User: How does a small protein grip a helical surface where greasy leucine, methionine, isoleucine and tyrosine side chains lie among charged ones? The target is a DUF7344 domain-containing protein from Haladaptatus, and the design is a 76-residue minibinder.

Target: MSSDSTDLPRTGTNSIGSDDLDTLMELLADHRRRYALYYLRKQESEVEIDELASRIAEWDSDDRERILTELRHKHLPKMEEVGIIERDGDEVRREDTNDPIDRYLDIAGEVEKLP

Starting binder: MKKYEDMTLEEKAEYAKKIFEKKPDSLKKDAYDKVGLPFEDTKKFLKSKKPKFWFEKLVFIQALYKAGYDIEELIQ

Predicted complex (target, then binder):
Amino acid sequence: MSSDSTDLPRTGTNSIGSDDLDTLMELLADHRRRYALYYLRKQESEVEIDELASRIAEWDSDDRERILTELRHKHLPKMEEVGIIERDGDEVRREDTNDPIDRYLDIAGEVEKLP
Amino acid sequence: MKKYEDMTLEEKAEYAKKIFEKKPDSLKKDAYDKVGLPFEDTKKFLKSKKPKFWFEKLVFIQALYKAGYDIEELIQ
Repeated sequence: MSSDSTDLPRTGTNSIGSDDLDTLMELLADHRRRYALYYLRKQESEVEIDELASRIAEWDSDDRERILTELRHKHLPKMEEVGIIERDGDEVRREDTNDPIDRYLDIAGEVEKLP
Repeated sequence: MKKYEDMTLEEKAEYAKKIFEKKPDSLKKDAYDKVGLPFEDTKKFLKSKKPKFWFEKLVFIQALYKAGYDIEELIQ
């Protein structure tokens, strides 16, 4: 057994595996999840889910109650599972990381020219 | 030809596709390295024709721009 090519641990510099990367790209394919992350990154503290829904409704010109339902039952659970947010009851905050997802979101926000 | 900053998102996505198809991977990787993105891990999404990955093309062309490439020159 070769010791150089098959035994190296990847704990400190984990590459994104195919399934993990697919999950990340799927997460960021939805503009409401992107908008949520852009808003949360600007905040220094937890944000009420109701407030987040209101901000997205403004940006999307859509029904706040529908967005709130989607956030609670679809978007936030997905984002929490990936580890990009933390949830505490009706509050949520962005997990601050130095991984490529933050850099990706910086570039994405620039091209979308969000308010 | 419009300046990059004046292009619509649809125009940027179309030019991103053309640049991706036309330019060597070494140039694309150089740009991604300069902006801190993992080119080899994301390359397959840039190749995808699925509508949900349309946004990935926008990130690609914006990354080229931020890395200092002249988009208008790359298109020609």

Expert: It has to cover the nonpolar patches without burying charges that lack partners. All structures and binding effects here are computed, not measured. Each step makes substitutions in the template, the best binder so far, and only an improvement replaces it.

User: Binder P38 rests on target P100, and binder L58 on target V111. Does P38V with L58T help or hurt?

Expert: It hurts badly in the prediction, leaving no reliable bound arrangement. Losing proline may loosen the loop, and threonine offers V111 less nonpolar surface; either could be responsible.

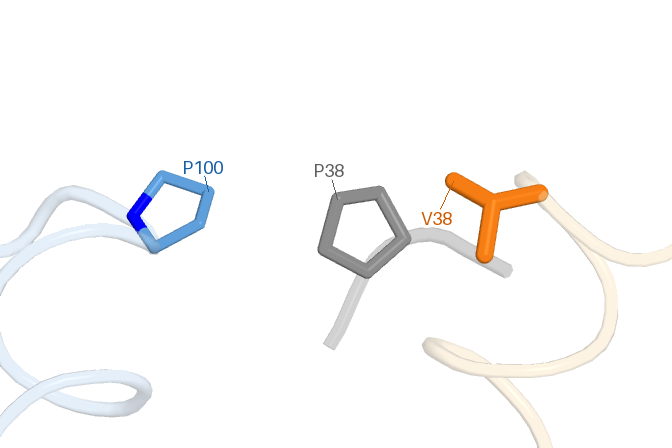
P38V near target P100, overlaid on the earlier pose, with the old side chain gray, the new one orange and target residues blue. Only one of the repeated predictions is pictured each time, with dashes for its possible hydrogen bonds; the discussion ignores those that don't recur across predictions.

User: Y4 grazes target V111, while F45 lies against target D22 and M25. Tell me whether Y4E with F45V gains or loses affinity.

Expert: It loses much predicted affinity, and the binder cannot be placed with confidence. Valine may be too short to cover M25.

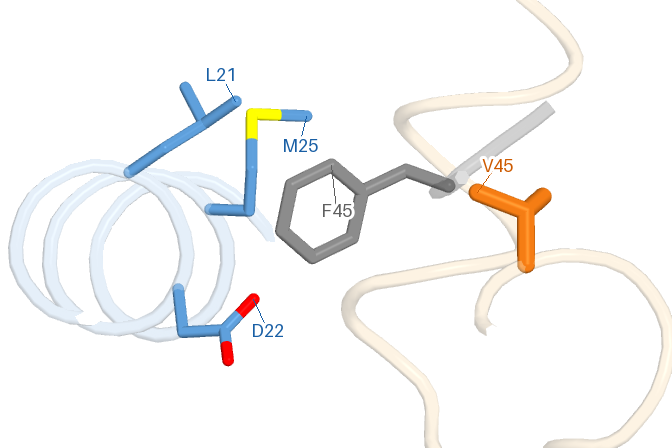
F45V beside target L21, D22 and M25.

User: At those same positions, is binding gained or reduced with Y4I and F45N?

Expert: Sharply reduced in the model, again without a dependable pose. Losing the F45 ring is the likelier shared cause, given its closer contact, but both variants also lose Y4.

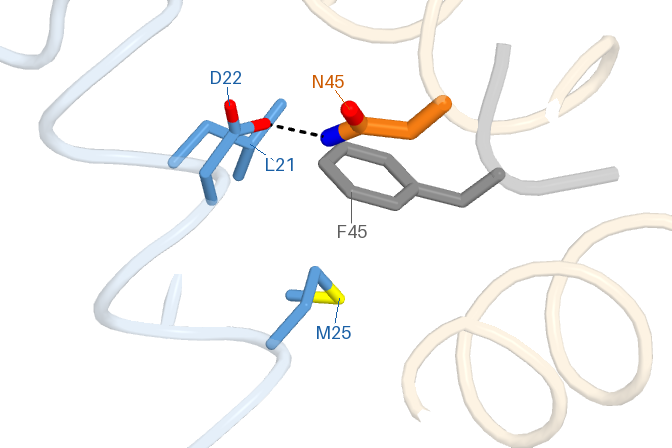
F45N with target L21, D22 and M25.

User: D41 brushes target L21. Q62 meets target I107 and V111 and hydrogen-bonds to E110. Do D41A and Q62H help or hurt?

Expert: They help, by prediction, and both enter the template. A41 lightly touches L21 and D22, while H62 keeps the glutamine's contacts and also packs against E110. Alanine removes a negative charge near the acidic D22, and histidine combines a flat face with hydrogen bonding, so either may contribute.

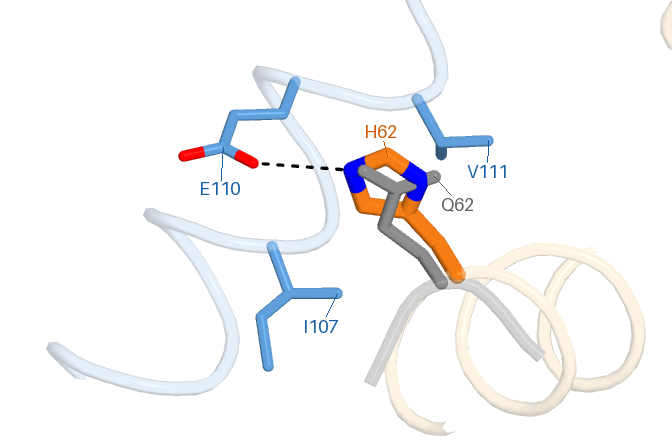
Q62H among target I107, E110 and V111.

User: K52 forms a salt bridge with target E26 and touches A29, and F53 now lies on both. Does K52A with F53I gain or lose affinity?

Expert: It loses heavily in the model. A52 scarcely reaches A29, I53 has no lasting contact, and binder E56 loses its hold on target Y104. Removing the charge pair and the ring together probably unsettles this end of the binder's fourth helix.

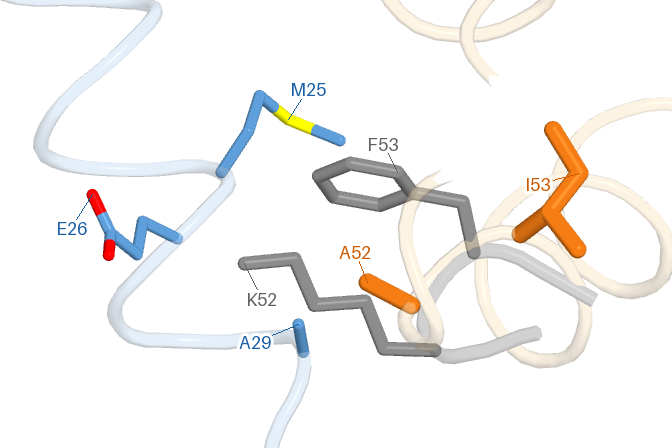
K52A and F53I near target M25, E26 and A29.

User: V59 sits against target Y104 and A108. Is binding gained or reduced with V59A plus F53M, which replaces the ring on E26 and A29?

Expert: Greatly reduced, the model predicts. A59 keeps Y104 but loses A108, and M53 only skims M25. Both changes plausibly leave the helix less snugly seated.

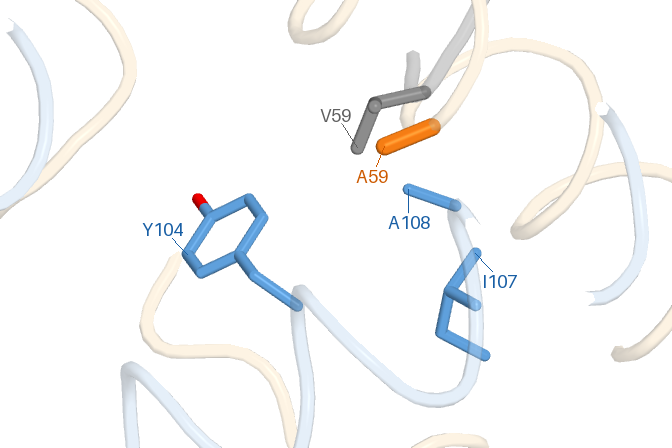
V59A facing target Y104, I107 and A108.

User: E56 touches target M25 and hydrogen-bonds to Y104; K66 pairs with target E110. Do E56M and K66Y help or hurt?

Expert: They hurt predicted binding severely. M56 packs against M25, L28 and Y104 but loses the hydrogen bond, and Y66 finds no steady partner. The extra nonpolar contact apparently cannot repay the lost polar interactions.

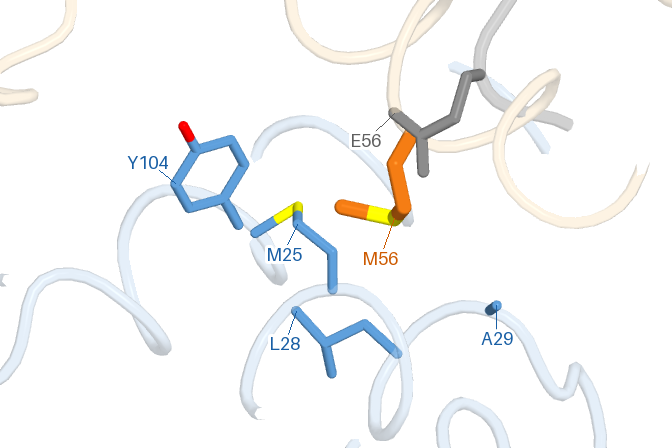
E56M among target M25, L28, A29 and Y104.

User: L37 nestles against target R103, Y104 and I107, and L58 covers V111. Tell me whether L37A with L58K gains or loses affinity.

Expert: The predicted loss is large, with no trustworthy pose. Alanine would leave a gap, and lysine would put charge against a hydrophobic side chain.

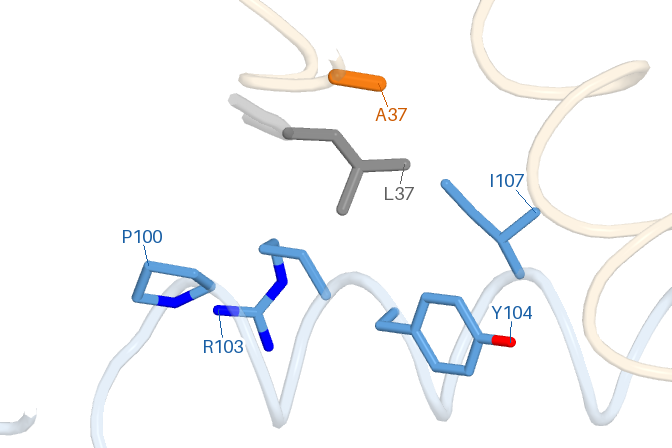
L37A overlaid on the earlier pose, near target P100, R103, Y104 and I107.

User: K23 has no regular target contact, and E56 still meets target M25 and Y104. Is binding gained or reduced with K23I and E56H?

Expert: Gained, in the prediction, and both are carried forward. H56 keeps the hydrogen bond to Y104, adds one to the backbone of M25, and packs among M25, L28, A29 and Y104. Histidine seems to fill this largely nonpolar pocket while satisfying its polar groups. I23 stays off the interface, though an indirect effect is possible. Binder K52 loses its salt bridge to E26, so that pairing looks dispensable.

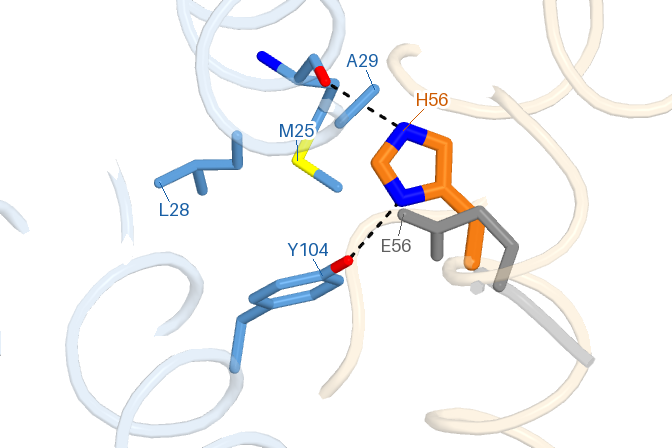
E56H surrounded by target M25, L28, A29 and Y104.

User: The backbone of V35 hydrogen-bonds to target R103, and A63 touches target I107. Do V35Y and A63I help or hurt?

Expert: They hurt modelled binding. Y35 loses that bond and hardly meets R103. I63 still touches I107, but binder V59 no longer does, suggesting that added bulk displaces a neighbor.

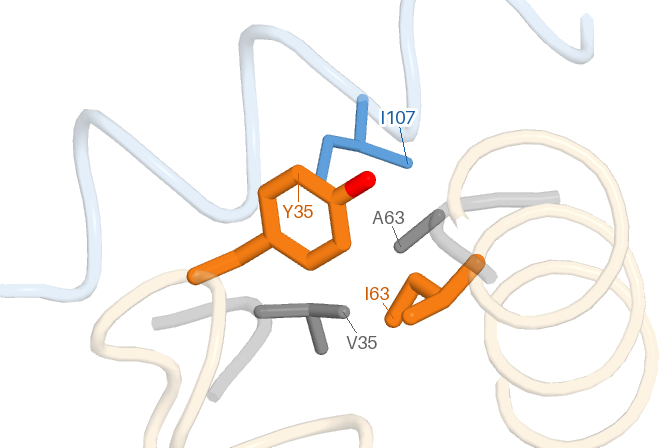
A63I and V35Y, with target I107.

User: A41 now packs against target L21 and D22, with A63 still on I107. Does A41G with A63L gain or lose affinity?

Expert: It loses a great deal, as computed. G41 keeps only faint contact, and L63 touches I107 while binder L37 lets go of it. Glycine may weaken the helix and its packing, and leucine may crowd the interface.

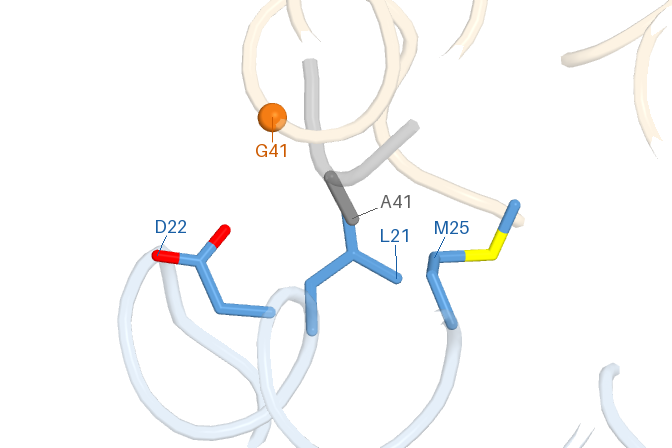
A41G opposite target L21, D22 and M25.

User: V59 contacts target Y104, I107 and A108. H62 lies on I107 and V111, bonded to E110. Is binding gained or reduced with V59Y and H62W?

Expert: Strongly reduced in the prediction. Both rings keep those contacts and Y59 adds M25, but binder P38 leaves target L21, M25 and P100. The larger side chains may prop the surfaces apart.

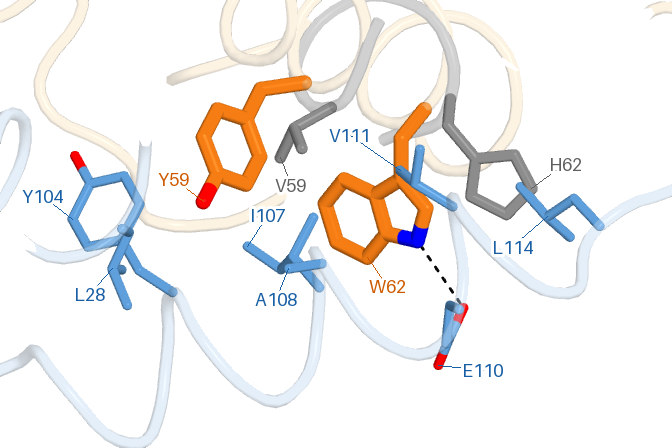
V59Y and H62W with target L28, Y104, I107, A108, E110, V111 and L114.

User: G36 skims target P100 and R103, and P38 rests on L21, M25 and P100. Do G36T and P38L help or hurt?

Expert: They hurt greatly in the model, which finds no convincing complex. Glycine permits unusual backbone angles and proline restricts them, so replacing both may reshape the loop carrying L37.

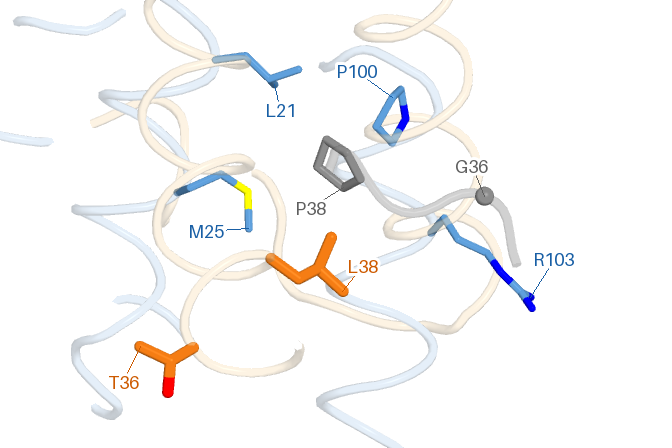
P38L and G36T overlaid on the earlier pose, near target L21, M25, P100 and R103.

User: L37 meets target R103, Y104 and I107, and H62 bonds to E110. Tell me whether L37W with H62N gains or loses affinity.

Expert: It loses predicted affinity. W37 keeps Y104 but shifts toward L21, M25 and L28, while P38 loses M25 and P100. N62 keeps its packing without the hydrogen bond, probably because it is too short.

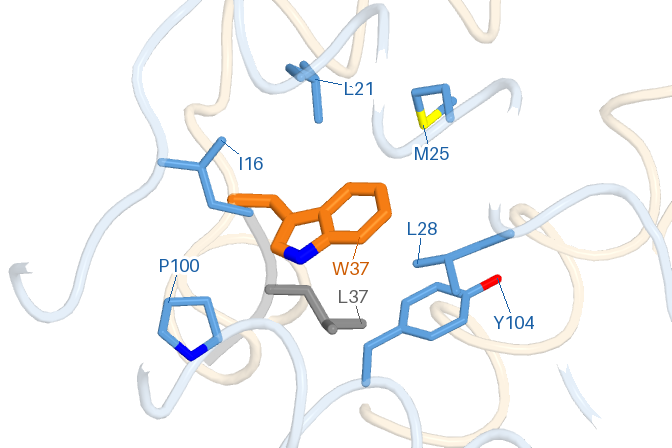
L37W with target I16, L21, M25, L28, P100 and Y104, the old binder overlaid on the new pose.

User: G36 lies just by target P100 and R103, and F53 on E26 and A29. Is binding gained or reduced with G36W and F53M?

Expert: Much reduced, by prediction. W36 packs against R103, but binder L37 loses I107 and P38 loses M25, hinting at a distorted loop. M53 retains only A29.

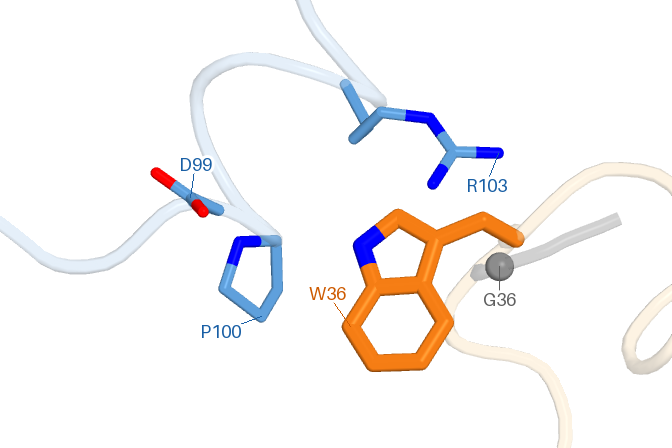
G36W near target D99, P100 and R103.

User: A41 touches target L21 and D22, and H62 meets I107, E110 and V111. Does reverting them, with A41D and H62Q, help or hurt?

Expert: It hurts predicted binding substantially. Q62 still packs and bonds to E110, whereas D41 trades D22 for target S18. That fits repulsion between the aspartates, although the two positions are never changed separately from each other in this pair.

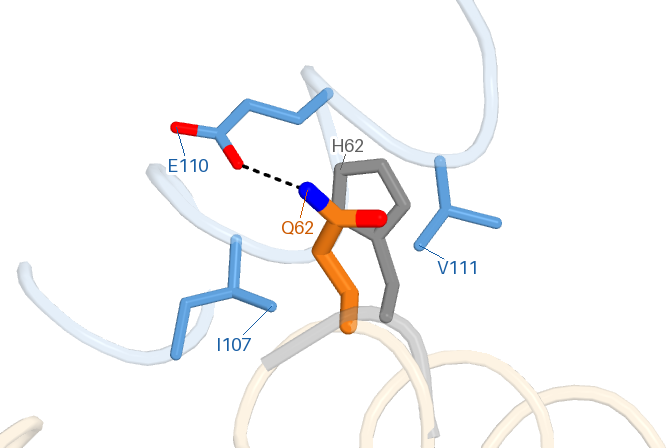
H62Q beside target I107, E110 and V111.

User: P38 sits on target L21, M25 and P100, and H62 hydrogen-bonds to E110. Does P38H with H62L gain or lose affinity?

Expert: It loses affinity in the model. H38 keeps only L21, and L62 packs against I107, E110 and V111 but cannot make the hydrogen bond. Either loss could explain the drop.

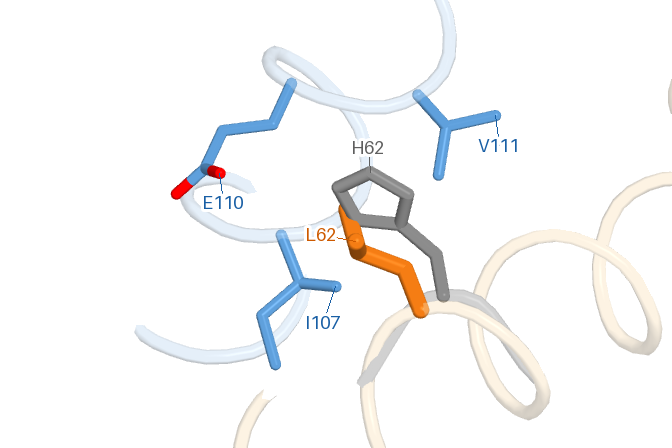
H62L against target I107, E110 and V111.

User: Which design is best overall?

Expert: The template carrying K23I, D41A, E56H and Q62H. It is predicted to bind far better than the start, with a confidently modelled interface.

Final binder: MKKYEDMTLEEKAEYAKKIFEKIPDSLKKDAYDKVGLPFEATKKFLKSKKPKFWFHKLVFIHALYKAGYDIEELIQ

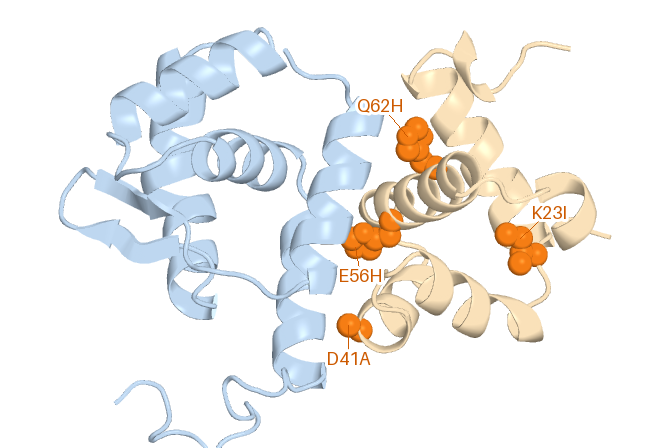
The final complex, with the target pale blue, the binder pale orange and the changed side chains as orange spheres.

User: What does this target want from a binder?

Expert: The predictions favor close nonpolar packing with well-placed hydrogen bonds, though paired substitutions leave each residue's share uncertain. On the binder's fourth helix, they favor histidine at 56, bonding to target Y104 and the M25 backbone, and at 62, bonding to E110. Around these, L58 covers target V111, a medium-sized V59 and small A63 fit against I107, and K66 pairs with E110. Binder F55 and K44 also contact the target, but are never varied.

The predictions also favor aromatic rings at binder 45 and 53, over target M25, E26 and A29, alanine at 41, and an intact G36, L37, P38 loop. They argue against an acid facing target D22, polar replacements for L58, shrinking the phenylalanines, and extra bulk at 36, 37, 59 or 63, where a larger side chain tends to come with lost contacts elsewhere.